# Side-chain replacements in a minibinder for an MPN family protein

A phenylalanine, its aromatic ring projecting from a helix beside an isoleucine, was the most distinctive residue of the chosen site on a Mov34/MPN/PAD-1 family protein from Lactobacillales. Facing it was a helical minibinder of 92 residues. All structures and binding outcomes described here were computed, and none came from an assay.

Target sequence: MEEKLKKFVLPSRNNLIIHTNVLEVFSFYRQRSLTDSESGGFLLGYQNLTTNSIIIDDLSVPQKKDFKKPIRFIIRDSGHKKKIQQAQKGGSFFLGTWHTHPQDFVSPSFIDISDWKESIKKEKPAADFMVFVIVGRQEIGVWVGDNEQKKIMRIREKL

Starting binder sequence: SEEIHKMARDIIKKLKDAIKNSKKLNAKELEDIIKEQLDAHDEVNELVEKNIYEDDQEVLDLMKEILDLLDELIDIYAKRKKEEEEKEKKHN

Computed backbone of the complex, before any changes:
Amino acid sequence: MEEKLKKFVLPSRNNLIIHTNVLEVFSFYRQRSLTDSESGGFLLGYQNLTTNSIIIDDLSVPQKKDFKKPIRFIIRDSGHKKKIQQAQKGGSFFLGTWHTHPQDFVSPSFIDISDWKESIKKEKPAADFMVFVIVGRQEIGVWVGDNEQKKIMRIREKL
Amino acid sequence: SEEIHKMARDIIKKLKDAIKNSKKLNAKELEDIIKEQLDAHDEVNELVEKNIYEDDQEVLDLMKEILDLLDELIDIYAKRKKEEEEKEKKHN
Repeated sequence: MEEKLKKFVLPSRNNLIIHTNVLEVFSFYRQRSLTDSESGGFLLGYQNLTTNSIIIDDLSVPQKKDFKKPIRFIIRDSGHKKKIQQAQKGGSFFLGTWHTHPQDFVSPSFIDISDWKESIKKEKPAADFMVFVIVGRQEIGVWVGDNEQKKIMRIREKL
Repeated sequence: SEEIHKMARDIIKKLKDAIKNSKKLNAKELEDIIKEQLDAHDEVNELVEKNIYEDDQEVLDLMKEILDLLDELIDIYAKRKKEEEEKEKKHN
């Protein structure tokens, strides 16, 4: 249960928690060869008002009209927005984005960073931070953005 | 910043050359080139991240071109790998 969850330490010292069902989807879409296309979507969840933890409990997944290449993924299908609208009825809201990389260990490209900064300017997450996840072949990397300072910081997993 | 532009253009040139000459390369050779240039891209990308010049549209355009060329070369590699696997089945 808790051992199957992943926890990360936010700059605020509170936890960011990724639920098992989300981790299973990441594992399903994880690229296993250079020829697999990247995948991605929106991250959904909430910030707990008592603990201030950010909980990622749902996500959108690749759709038919999305742009999919081995080292590039672009959300284009309206199904992603429809998933956000449906999830909101159950109390899960937009928190950020995720995508996969073909590398074993992850770092965001300049394009990724540019896209994330634009998202922070244009979108308002239902939490103190916007969350960005890159799923590599051997690790998951997590970054968070502060809308006020427009800074993107990698956060570390809590052992 | 001139160094970053030069490094990016170098990657673009090597990728374009590999694509142009791809018919002369087997799947292993293509894979090796892709991995080498992906590593080179990651090095440039790290330097760009450490550089505060976030508004350099030319750098953004160069990095976009690198990704497009890598995707194209990977597509060529995927086709070559499948062809080599099919030839092995017919003769082995």

In the starting model, binder residues N45 and V48 of helix 2 and V59, L60 and M63 of helix 3 surrounded that phenylalanine, target F110. Helix 3 continued past target I111 toward K69, P70, I71 and T35. Each design was made from, and compared with, the best sequence so far, called the working design.

## D71→S

With D71→S in helix 3, the binder was predicted to bind as before. Aspartate had rested against target K69 and I71 and hydrogen-bonded to the I71 backbone, whereas the shorter serine hardly reached either. A new hydrogen bond from binder E49 to target W143 may have compensated. The replacement was not kept.

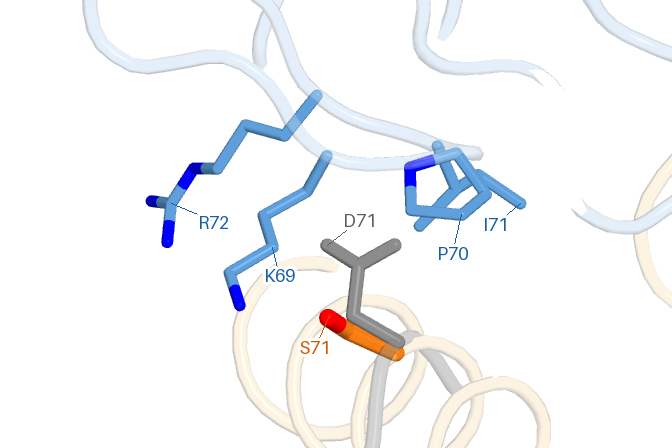
D71→S beside target K69, P70, I71 and R72, with the old side chain gray, the new one orange and target residues blue. Here and below, any dashes link polar atoms that lie close in one sampled model; a bond that most other predictions lack is treated as absent in the text.

## N45→Y

Per the model, N45→Y probably lowered affinity for the target. The asparagine had hydrogen-bonded to the backbone of target P108 and F110. With tyrosine, the binder could not be placed reliably, so crowding of the large ring against that backbone was only an inference. Asparagine stayed.

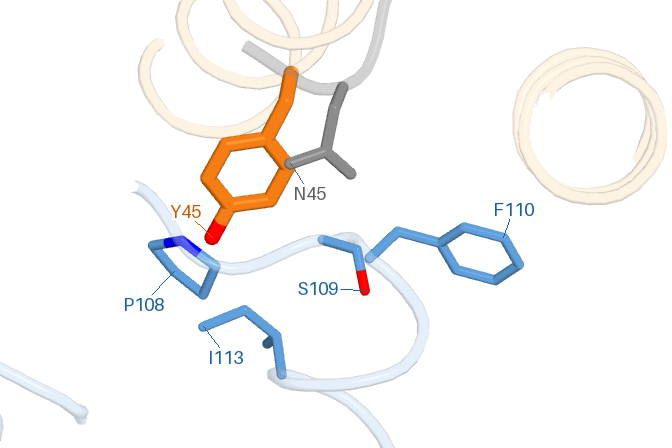
N45→Y beside target P108, S109, F110 and I113.

## N45→T + V48→W + M63→Y

Our calculations indicated that N45→T + V48→W + M63→Y was neutral toward complex formation. Threonine lost the asparagine's hydrogen bonds, while both new rings touched target F110, the tryptophan also reaching I113 and the tyrosine I111. Added nonpolar contact may have balanced the lost polar bonds. None of the three was retained.

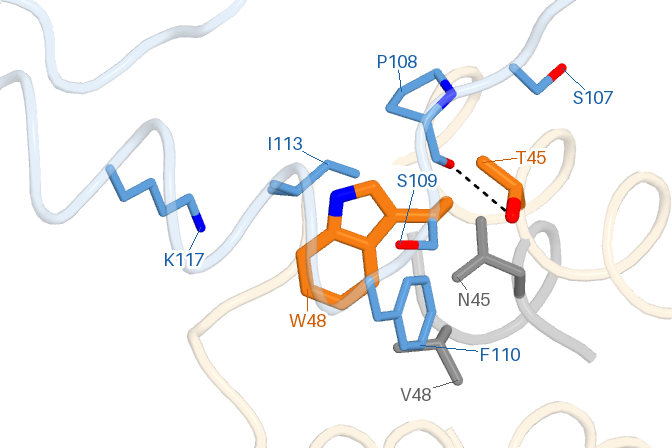
N45→T and V48→W beside target S107 through F110, I113 and K117.

## L38→S + N45→Y

Once L38→S + N45→Y was introduced in helix 2, the binder was expected to bind more loosely. The leucine had only grazed target Q103, and the variant gave no dependable structure to inspect. Since N45→Y had been unfavorable alone, the serine need not have contributed. The pair was discarded.

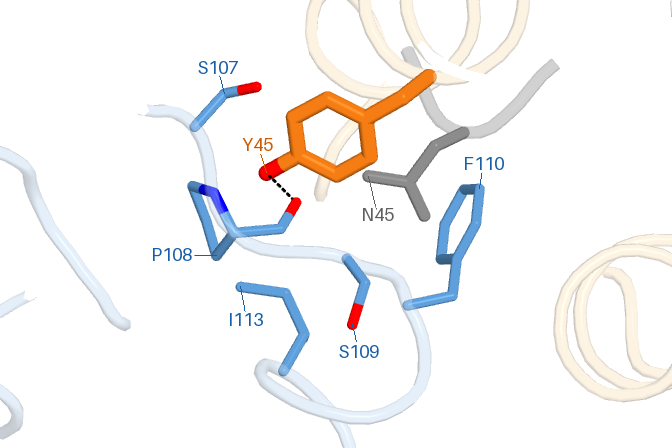
N45→Y beside target S107 through F110 and I113.

## E54→A + K64→R

According to the model, E54→A + K64→R probably did not alter affinity. The loop glutamate had no persistent target contact, and alanine merely brushed target F110. In helix 3, arginine lay against target I111 as lysine had. Binder D68 gained a salt bridge to target R72, while binder L60 left target I111. The working design was unchanged.

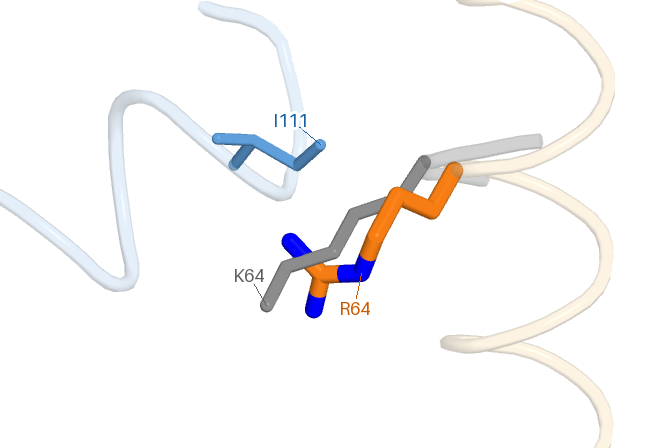
K64→R beside target I111.

## K64→R

Taken alone, K64→R was calculated to be neutral toward complex formation. Lysine and arginine both have a hydrocarbon stem, which plausibly explained why either could lean on target I111. Arginine also brought its positive charge near target R72, without an evident net penalty. Lysine remained.

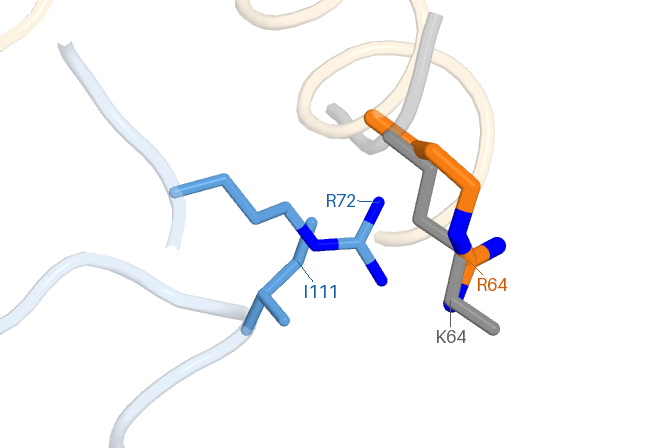
K64→R beside target R72 and I111.

## I74→V

With I74→V in helix 3, predicted binding stayed about the same. Valine, one carbon smaller, preserved the isoleucine's contacts with target T35 and P70, suggesting that either branched side chain could cover this patch. Binder L67 lost touch with target I71, and the replacement was set aside.

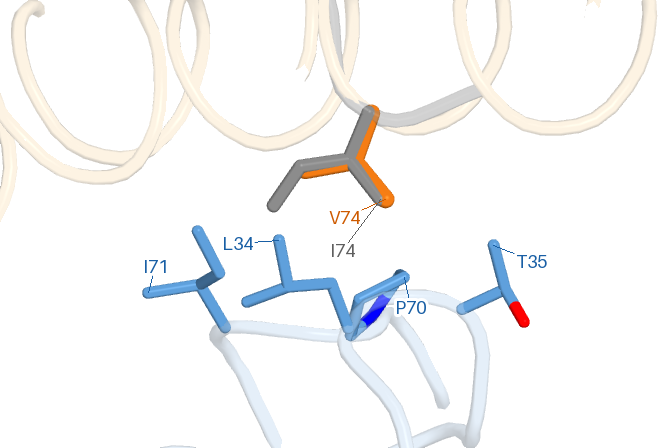
I74→V beside target L34, T35, P70 and I71.

## L67→V

Per the model, L67→V probably boosted affinity by a large margin. Leucine in helix 3 had bridged target I71 and I111; valine kept both and added R72. Along the same helix, binder L60 now reached target S114, binder M63 target I111, and binder I74 target I71.

The shorter side chain may have let the whole helix settle more snugly. That apparently outweighed the loss of binder L70's contact with target I71 and binder N45's hydrogen bond to target P108. This variant became the working design.

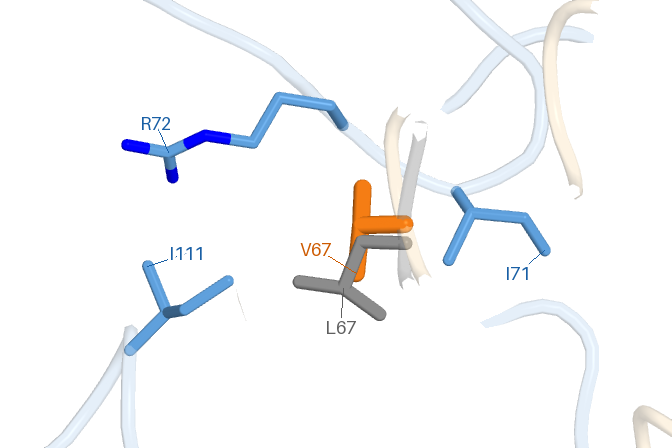
L67→V beside target I71, R72 and I111.

## I34→L + E49→D

Our calculations indicated that I34→L + E49→D, both in helix 2, neither favored nor disfavored the complex. Leucine met target L34 just as isoleucine had, and aspartate, like glutamate, only skimmed target P108. These conservative replacements changed little and were not carried forward.

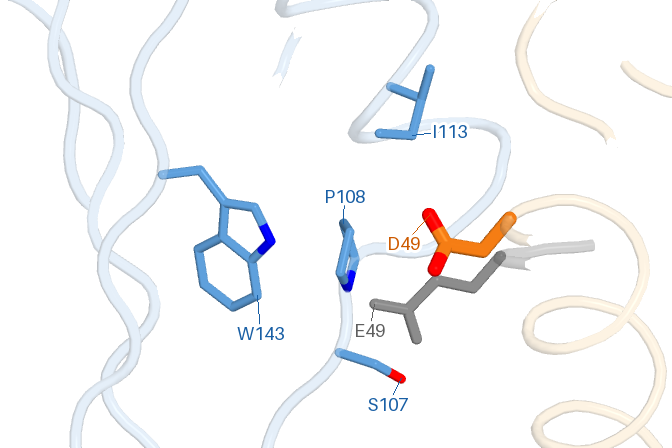
E49→D beside target S107, P108, I113 and W143.

## N45→H + D71→Y

Once N45→H + D71→Y was made, the binder was predicted to bind far more loosely. Binder N45 and D71 had hydrogen-bonded to the target backbone at F110 and I71, respectively. Rings may have been too bulky for such close approaches, but no trustworthy arrangement emerged, and the two effects could not be separated. Both were dropped.

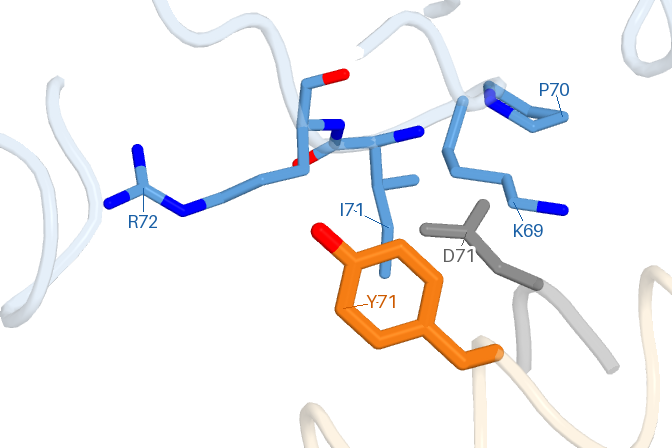
D71→Y beside target K69, P70, I71 and R72.

## D71→N

The model suggested that D71→N probably raised affinity. Asparagine touched target K69 and I71 and bonded to the I71 backbone just as aspartate had, so the contacts did not explain the gain. One possibility was that a neutral amide cost less to withdraw from water than a carboxylate. N71 joined V67 in the working design.

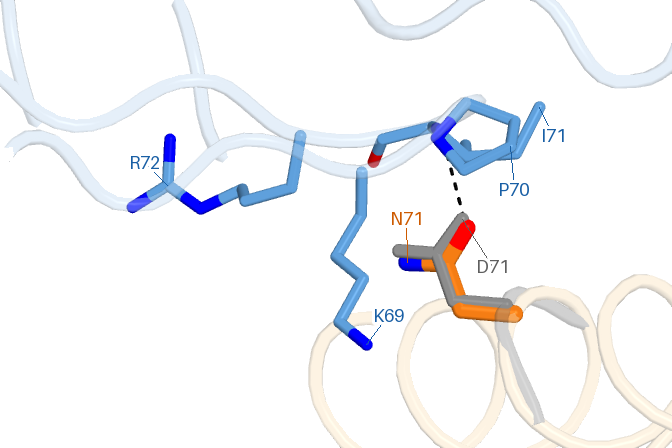
D71→N beside target K69, P70, I71 and R72.

## E49→L + I52→D

In our calculations, E49→L + I52→D was neutral toward complex formation. Leucine settled on target P108 and I113, where glutamate had made only glancing contact with S107 and P108. Neither residue at binder loop position 52 engaged the target steadily. The added packing brought no net benefit, and the pair was left out.

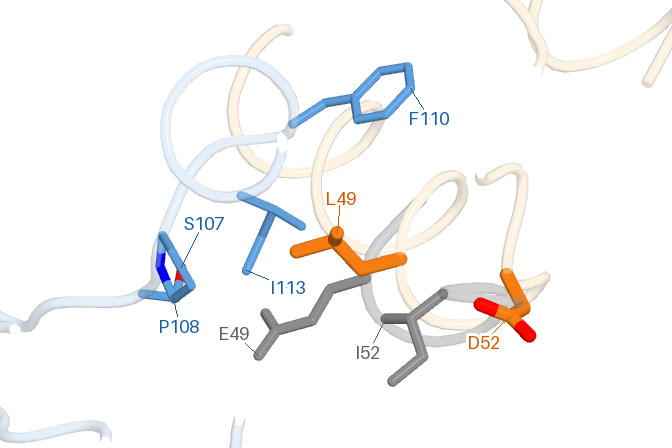
E49→L and I52→D beside target S107, P108, F110 and I113.

## D42→Q + I52→V + V59→G

With D42→Q + I52→V + V59→G, the binder was predicted to bind more tightly. Aspartate in helix 2 had hydrogen-bonded to target Q103; the longer glutamine bonded instead to target S107 and the F105 backbone. Binder V52 made no lasting contact, and G59 largely gave up target F110, which binder I4 of helix 1 now touched.

The backbone of binder L38 also gained a hydrogen bond to target Q103, although binder N45 lost its bond to target F110 and binder D75 its salt bridge to target K69. Glutamine's reach was a plausible cause, but no variant isolated it. All three entered the working design.

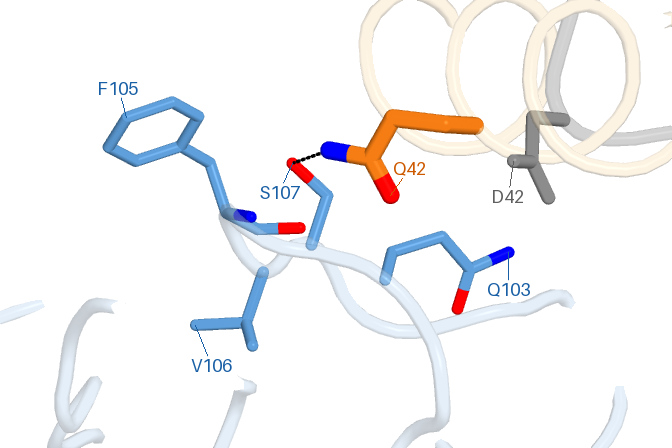
D42→Q beside target Q103, F105, V106 and S107.

## G59→M + Y77→R

Per the model, G59→M + Y77→R in helix 3 probably lowered affinity. Methionine gained contact with target F110 as binder I4 lost it. Tyrosine had covered target L34 and T35, whereas arginine kept only L34, and binder L38 lost its bond to target Q103. Either competition for space at F110 or removal of the flat ring could have been responsible. Neither replacement was kept.

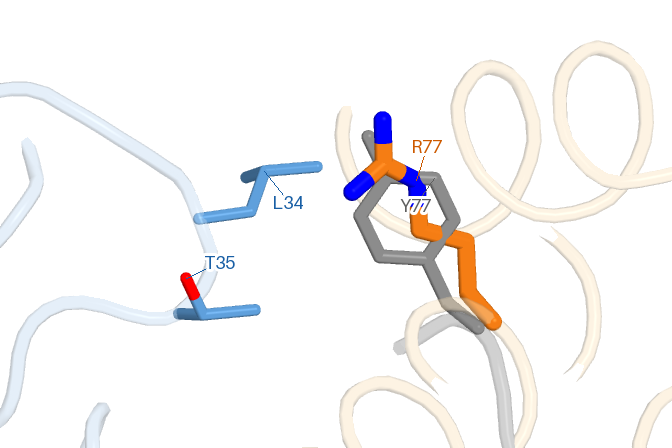
Y77→R beside target L34 and T35.

## V52→I

Our calculations indicated that the reversion V52→I was neutral toward complex formation. Unlike valine, isoleucine reached target I113 and I152, but neighboring binder Y53 lost target P108, I113 and K117 while gaining K151. The loop seemed to trade one set of contacts for another. Valine stayed.

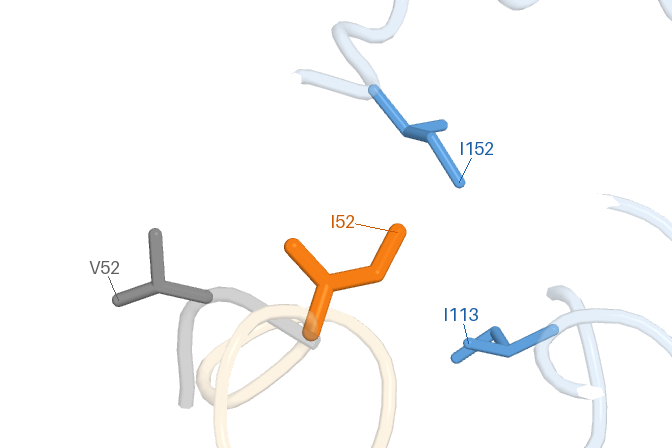
V52→I beside target I113 and I152.

## I4→F + N45→V

Carrying I4→F + N45→V, the binder was expected to hold the target more loosely. Phenylalanine touched target F110 as isoleucine had. Valine remained against target S107 and S109 but could not reproduce the asparagine's hydrogen bond to the S107 backbone. Bonds from binder Q42 to target S107 and from binder L38 and H41 to target Q103 also disappeared. A weakened polar network was a likely reason, though neither replacement was tested alone. The pair was rejected.

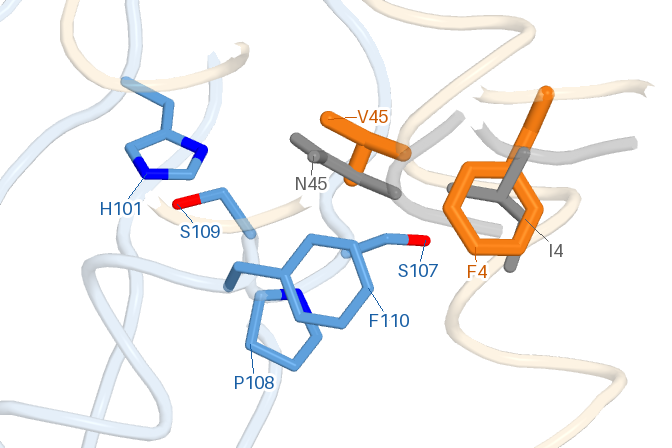
N45→V and I4→F beside target H101 and S107 through F110.

## Y53→H + M63→D

According to the model, Y53→H + M63→D probably boosted affinity. Methionine had simply lain against target S109, F110 and I111. Aspartate hydrogen-bonded to S109 and the backbone of the other two, which begin a helix. Exposed backbone NH groups at a helix start generally suit a carboxylate.

In the binder loop, histidine exchanged the tyrosine's contacts with target P108, I113, K117 and W143 for packing against K151 and a bond to the I152 backbone. Binder E49 and V52 took over target P108, W143 and I113 between them. Either replacement could have contributed, and both were kept.

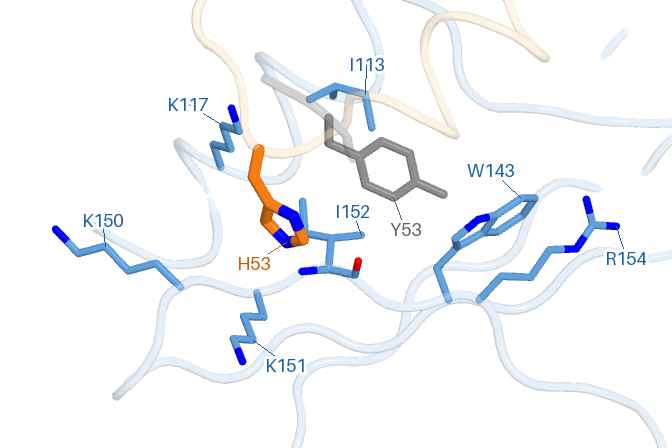
Y53→H beside target I113, K117, W143, K151 and I152.

## The resulting binder

The best design overall carried D42→Q + I52→V + Y53→H + V59→G + M63→D + L67→V + D71→N and was predicted to bind far better than the start.

Final binder sequence: SEEIHKMARDIIKKLKDAIKNSKKLNAKELEDIIKEQLDAHQEVNELVEKNVHEDDQEGLDLDKEIVDLLNELIDIYAKRKKEEEEKEKKHN

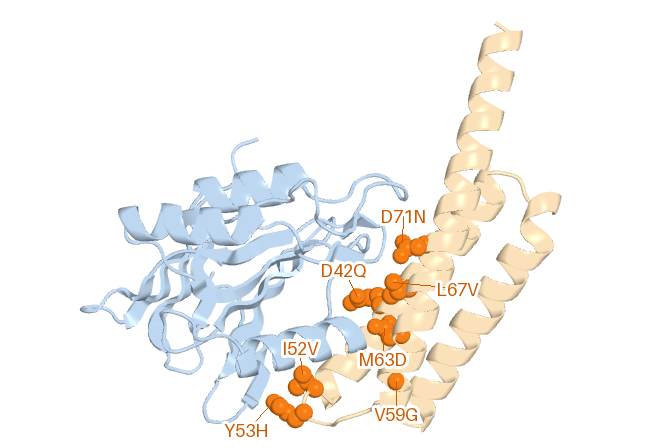
The whole final complex, with the target pale blue, the binder pale orange and side chains that differ from the start as orange spheres.

## What the target wanted from a binder

The predictions favored nonpolar side chains that fitted closely. The clearest case was valine at binder position 67, between target I71 and I111. Binder I4, V48 and L60 gathered around target F110, while binder I74 and Y77 covered the target loops at L34, T35 and P70.

Near target backbone, the predictions favored hydrogen-bonding groups: asparagine at binder positions 45 and 71 and, on evidence from combined replacements only, glutamine at 42, histidine at 53 and aspartate at 63. Conservative changes at binder positions 34, 49, 52, 64 and 74 made little computed difference.

The main thing to avoid was tyrosine at binder position 45, along with the pairs N45→H + D71→Y, I4→F + N45→V and G59→M + Y77→R. No design that added bulk around target F110 improved predicted binding; the models preferred compact packing flanked by hydrogen bonds to the target's backbone.